# Editing a minibinder against a chitin-binding type-2 domain protein

The target is a chitin-binding type-2 domain-containing protein from Pterygota, the winged insects; the sequence may cover just one domain of it.

Target sequence: MEFPLLLLTLGIPIIIYVNAQTEKNSSEPLPYPTYERIPRGLTFTCKSRGPGYFADPEAGCQVWHWCLPSGAKYSFLCPNGTLFNQRVRVCDWWFNVDCMDAPNNYNVNDDLYKNADGKPI

Starting minibinder, 68 residues: MEMEVEVEGKKYRVSDKNAPDDIPLRLIAKRLELGLPVSLMPDEDGNYSGIMFDPKGNRIEVKVEQLN

This is the structural model for those sequences.
């Protein structure tokens, strides 16, 4: 009943552990970005989009944008380990988010500006 | 800057740092009114916090604290 430091024996983490003094080999990329600021080179724009909330797949969905009805863009950075879940429009654990599918769900924003009288808000 | 927001009996204090106007606070307040949390994960003090950037690129720190 050992909790190994040795981890689960299925292999990869255990292999790393069995060479425990190989912590110096821990250069594997994280499965999520860890930006401290908006990365350069993002192409997202609010132009030609309705207002709403938009994950940015070019930033691995750690960045998301709020497009106002005026066209102004405010950008946000999810905490490390979380990504913007487009379907529910909130930062969520990275393993719950299918970032490459986010653009297919941008239309969830349509409910944001359609209320009972059908007029934009 | 800061403001208090009440939504369905829940009170929040919304604050920011480095914002050039009150628009960031009002955006967070609207998000609360829509029932959309700023983040799923509170910080170590139980506050929700995050970083936003306005159209001019100013980096603005925002925080939401539930008061009740």

The site is built around target strands that present the aromatic side chains Y53, W64, W66, Y74 and F76, with R37 and I38 on a neighbouring loop. The starting binder lays its first helix across these strands and pairs its third strand with the backbone of target S75 and L77.

Nothing here is tested in the lab: all structures and effects on binding are computed.

## Step 1: L27V+I51G

Binder L27, in the helix, rests against target W66, L68 and Y74, while binder I51, in the third strand, forms a backbone hydrogen bond with target L77. With both shortened, the variant underperforms the start by a wide margin in silico and has no reliable pose. Valine may fall short of the hydrophobic patch, and glycine may loosen the strand, but the effects cannot be separated.

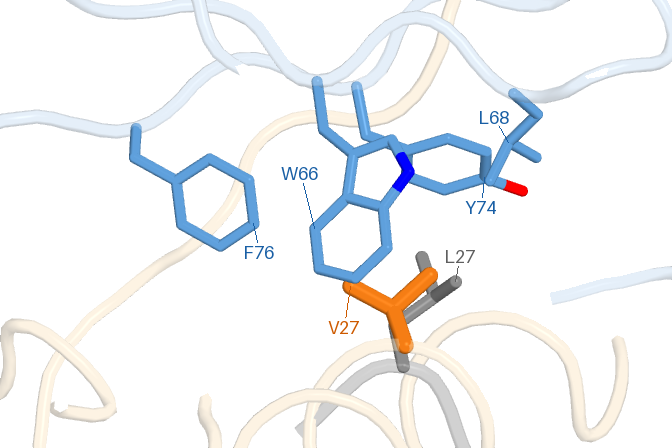
Binder L27V beside target W66, L68, Y74 and F76, with the old side chain gray, the new one orange and target residues blue. Only one of the repeated predictions is pictured each time, with dashes for its possible hydrogen bonds; a bond that most other predictions lack is treated as absent in the text.

## Step 2: R59H

R59, on the binder's fourth strand, only grazes target E36. Histidine here greatly underperforms in silico, leaving the binder's placement uncertain. Losing a positive charge near the glutamate may matter, though so faint a contact hardly explains so large a drop.

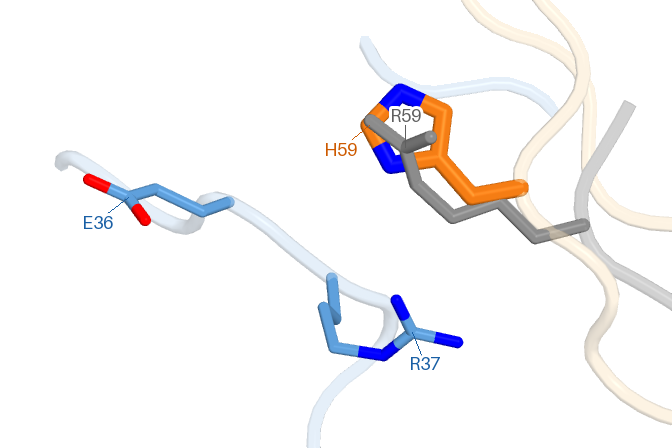
Binder R59H near target E36 and R37.

## Step 3: R31P+M41R+F53Y

Binder R31 reaches from the helix to target Y53, W64 and W66 and hydrogen bonds to the backbone of R89. Binder M41, in a loop, meets target W93, and binder F53 lies against target R37 and I38 while pairing with S75. In silico, the combination underperforms badly. No dependable pose emerges. Proline is a plausible cause, since it disrupts helices and cannot replace arginine's contacts, but it is not tried alone.

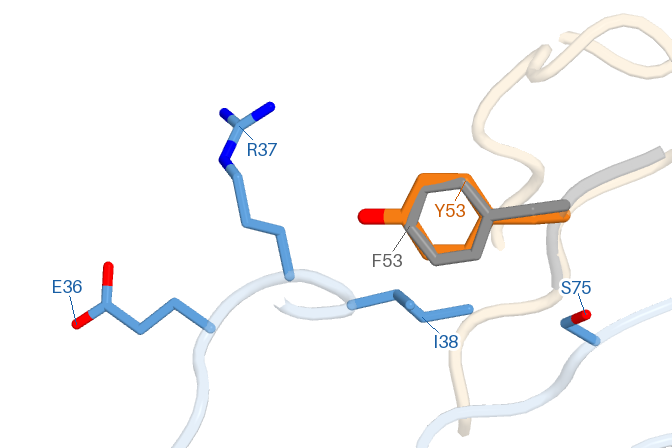
Binder F53Y with target E36, R37, I38 and S75.

## Step 4: D16T+R31M+L40T

Besides R31, this step changes binder D16, a second-strand residue with no lasting target contact, and binder L40, a loop residue against target V90, C91 and D92. The variant underperforms the start in silico.

M31 keeps only target W66, and T40 just brushes target C91. Binder L36 gains target L112, while binder I23 loses target Y74. Methionine cannot donate arginine's hydrogen bond and threonine covers less surface than leucine, so either may contribute.

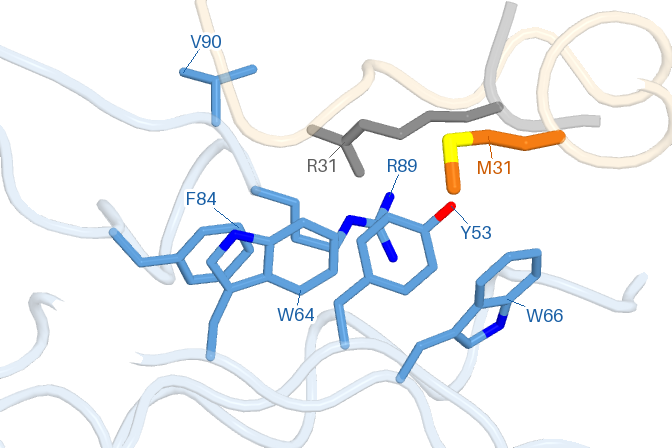
Binder R31M among target Y53, W64, W66 and R89.

## Step 5: L34V+M41F

Binder L34, in the helix, lightly touches target Y53, and binder M41 sits against target W93. This pair underperforms in silico. V34 has no stable contact, and F41 meets target P79 instead of W93. Binder L36 and P55 pick up target L112 and K73 respectively, apparently too little to compensate.

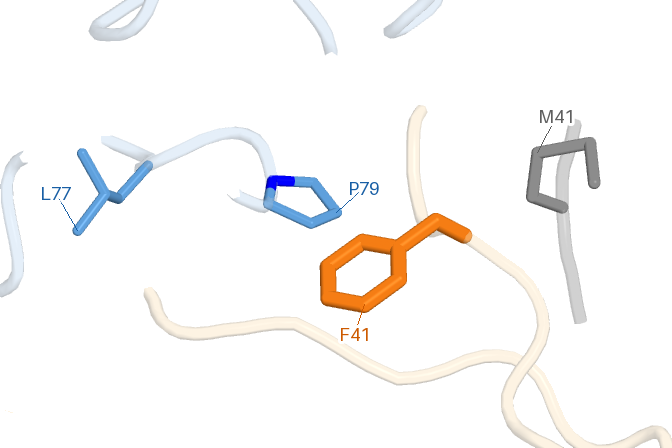
Binder M41F near target L77 and P79, with the old binder laid onto the new pose.

## Step 6: L27M+L36I+D54W

Binder L27 contacts target W66, L68 and Y74; the binder's loop residue L36 skims target Y53, V88 and R89; and its third-strand D54 leans on target Y74. Together the edits underperform heavily in silico, with no trustworthy pose. A bulky tryptophan and a reshaped position 27 might disturb the fit around target Y74.

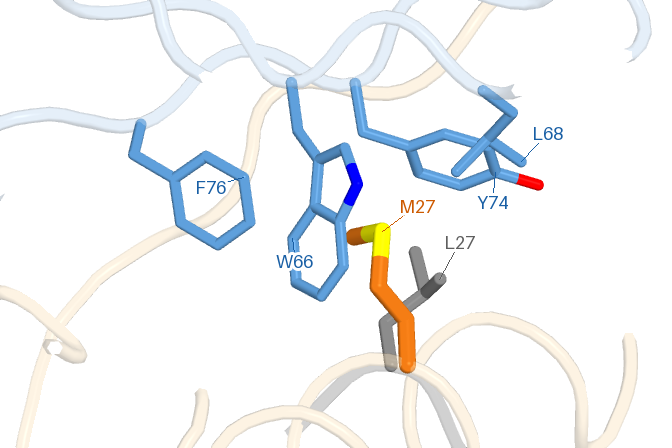
Binder L27M laid onto the earlier pose, beside target W66, L68, Y74 and F76.

## Step 7: D54N

This edit keeps the size of binder D54, next to target Y74, but removes its charge. It underperforms the start in silico, and the complex cannot be placed with confidence. Because the two side chains are so alike in shape, the carboxylate's charge or hydrogen bonding probably matters, although the contacts show no charged partner.

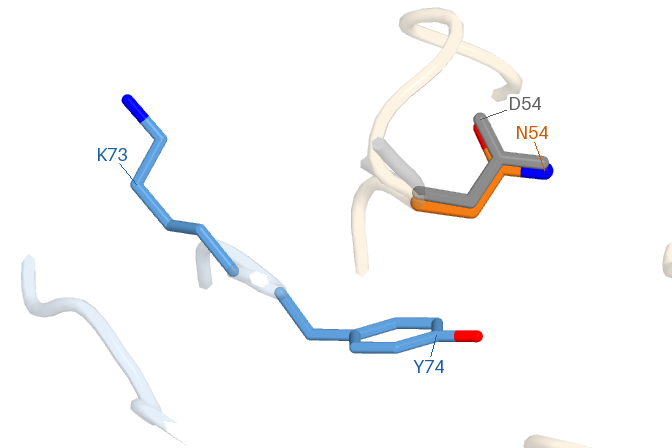
Binder D54N beside target K73 and Y74.

## Step 8: R31Y+M41F+D54N

The original binder residues touch separate areas of the target: R31 the aromatic cluster around W66, M41 the ring of W93, and D54 that of Y74. The variant underperforms severely in silico and lacks a credible pose. D54N is already unfavorable alone, so tyrosine's share of the loss is unknown.

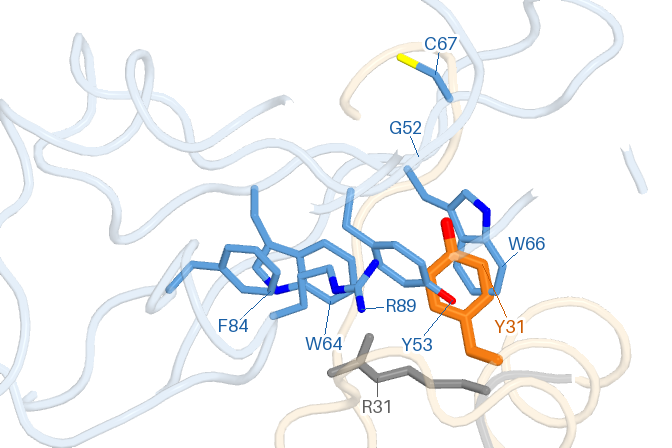
Binder R31Y laid onto the earlier pose, among target Y53, W64, W66 and R89.

## Step 9: V7I+D16Q+M52I

Binder V7 and D16, in the first and second strands, make no persistent target contact, whereas binder M52 lies on target Y74 and F76. In silico, this set underperforms by a large margin. Its pose is unresolved. Branched isoleucine may fit the rings less easily than flexible methionine, or the other edits may affect the binder's fold.

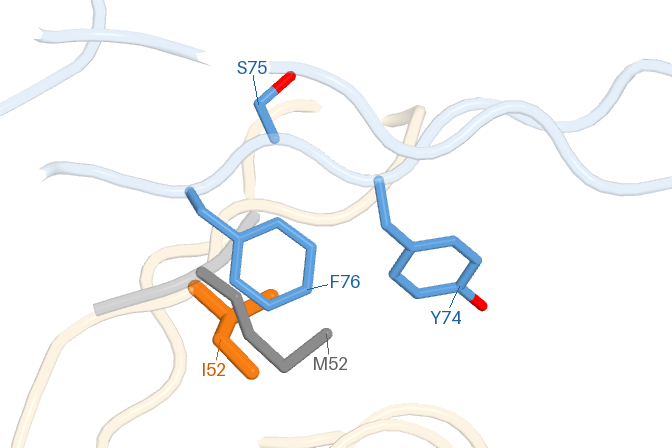
Binder M52I with target Y74, S75 and F76.

## Step 10: G57D

G57, on the binder's fourth strand, has no regular contact with the target. Aspartate here outperforms the start in silico. D57 forms a salt bridge and a backbone hydrogen bond with target R37, and this pairing of opposite charges likely explains the gain. G57D is carried forward in the best design so far.

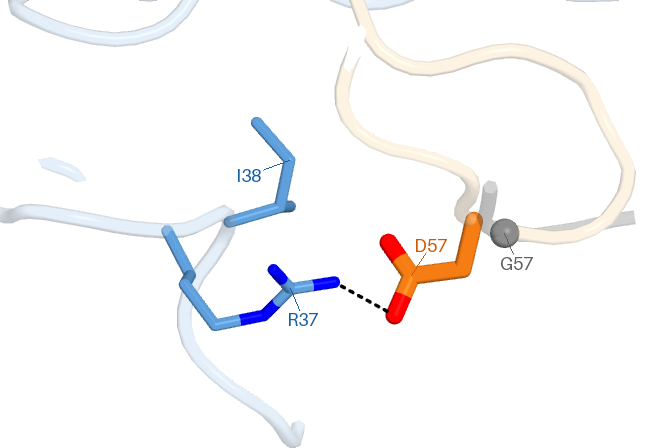
Binder G57D beside target R37 and I38.

## Step 11: I23V+L34D+V64I

In the best design so far, helix residues I23 and L34 graze target Y74 and I121 respectively, and fourth-strand V64 has no steady partner on the target. The variant strongly underperforms that design in silico, without a reliable pose. The old contacts are too faint to explain why.

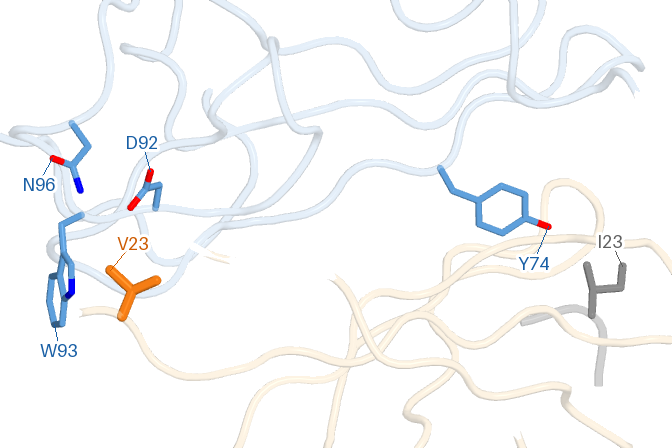
Binder I23V laid onto the earlier pose, with target Y74, D92, W93 and N96.

## Step 12: I23V+G50M

Binder I23, at the edge of target Y74, is shortened again, and a side chain is added at binder G50, a third-strand position with no lasting target contact. The pair outperforms the best design so far in silico.

The pose shifts, V23 settles against target Y74, and M50 reaches target W64 and F76. Methionine's flexible, nonpolar chain suits aromatic surfaces and may supply the gain, though neither edit is isolated. Both are kept alongside G57D.

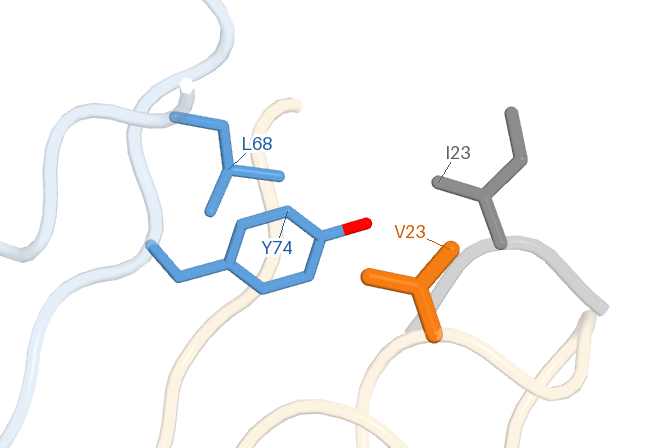
Binder I23V beside target L68 and Y74.

## Step 13: R31Q+M52I+F53Y

Binder R31 now lies on target W66 and hydrogen bonds to target Y53 and the R89 backbone. Binder M52 touches target F76, and binder F53 touches target R37, I38, S75 and L77. Editing all three yields a design that underperforms sharply in silico.

In a shifted pose, Q31 touches target Y53 and W66 without the hydrogen bonds, and I52 meets target Y74 and F76. The binder's new tyrosine keeps target R37, I38 and the S75 pairing but loses L77. Binder M41 gains target T82 and W93, while binder D57 loses its salt bridge. The missing polar interactions probably outweigh the added packing.

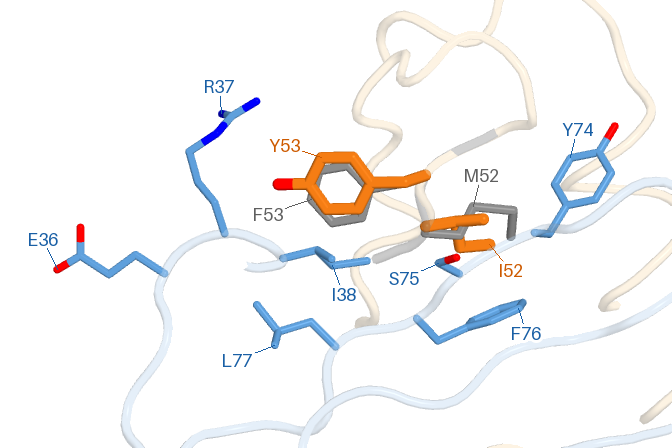
Binder F53Y and M52I with target R37, I38, Y74, S75 and F76.

## Step 14: K30L+P37T+S39I

Binder K30, in the helix, lies along target W66 and Y113. In the following binder loop, P37 contacts target L7 and V90, and S39 contacts target C91. The result underperforms greatly in silico, and no convincing pose is found. Losing lysine's reach or proline's rigidity could be responsible, as could crowding by isoleucine.

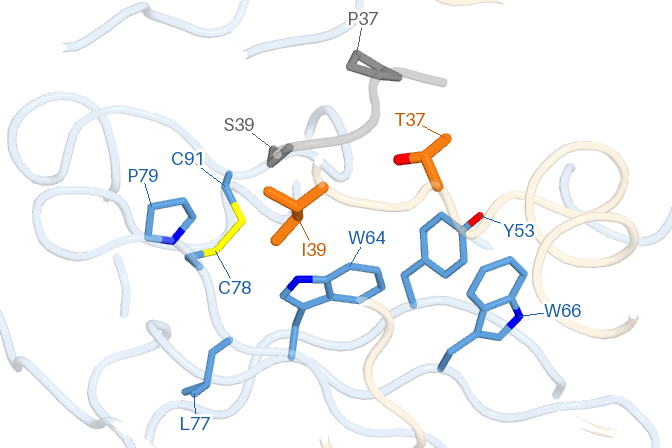
Binder P37T and S39I laid onto the earlier pose, with target Y53, W64, W66, P79 and C91.

## Step 15: L34D

Binder L34 makes only glancing contact with target Y53 and L112. On its own, aspartate underperforms the best design so far by a wide margin in silico. The pose becomes uncertain. A charge beside these nonpolar groups may be costly in this particular arrangement, but the contacts offer little evidence.

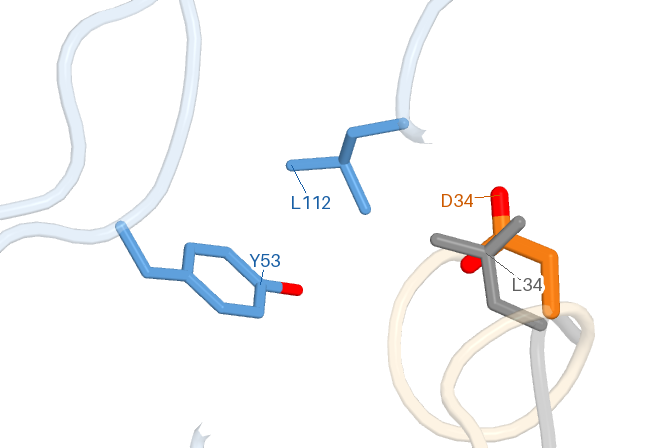
Binder L34D laid onto the earlier pose, near target Y53 and L112.

## Step 16: L34D+L40G+I51V

The same edit at L34 comes with changes to binder L40, now skimming target I15, I16 and Y17, and binder I51, loosely touching target S75, F76 and L77. In silico, this combination outperforms the best design so far, and all three edits are kept.

The pose shifts. V51 restores the backbone hydrogen bond with target L77, while D34 and G40 graze target L112 and P79 respectively. Binder K30 gains a hydrogen bond to the backbone of target L112, and binder F53 loses target L77. Since L34D fares so poorly alone, L40G, I51V or both probably allow a seating that accommodates it.

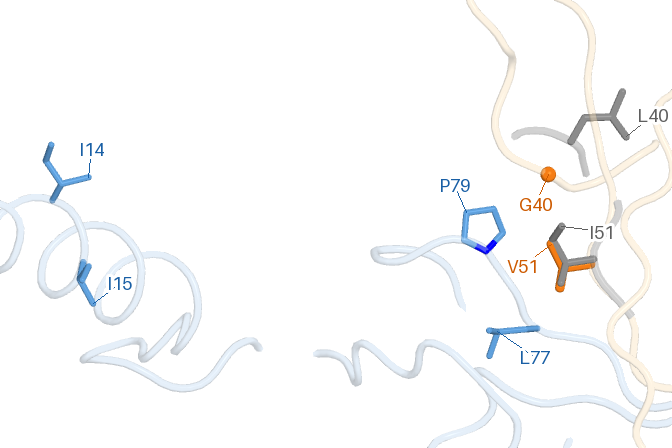
Binder I51V and L40G with target I14, I15, L77 and P79.

## The final design: I23V+L34D+L40G+G50M+I51V+G57D

The design from step 16 is the best overall. It far outperforms the start in silico, and its interface is predicted with confidence.

Final sequence: MEMEVEVEGKKYRVSDKNAPDDVPLRLIAKRLEDGLPVSGMPDEDGNYSMVMFDPKDNRIEVKVEQLN

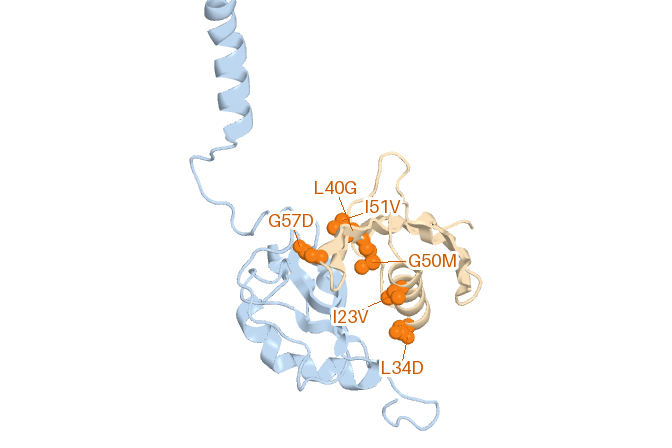
The final complex, with the target pale blue, the binder pale orange and side chains that differ from the start as orange spheres.

## What this target wants from a binder

The predictions favor a binder strand that pairs with target L77 and S75 through positions 51 and 53. Along it, methionines at 50 and 52 together cover target W64 and F76, valine suits 51, and phenylalanine at 53 meets target R37 and I38. Aspartate is favored at binder position 54, beside target Y74, and at 57, opposite target R37.

On the binder helix, the predictions favor nonpolar V23 and L27 around target Y74, and long, basic K30 and R31, which lie against target W66 and hydrogen bond to the target backbone. Binder L36, P37 and S39 extend the interface to target Y53, V90 and C91.

The single edits to avoid are D54N, R59H and unaccompanied L34D. Every variant replacing binder L27, K30, R31, M52 or F53 also underperforms in silico, though always with other edits present. An edit's predicted value can depend on its companions, so it is worth reassessing whenever the pose moves.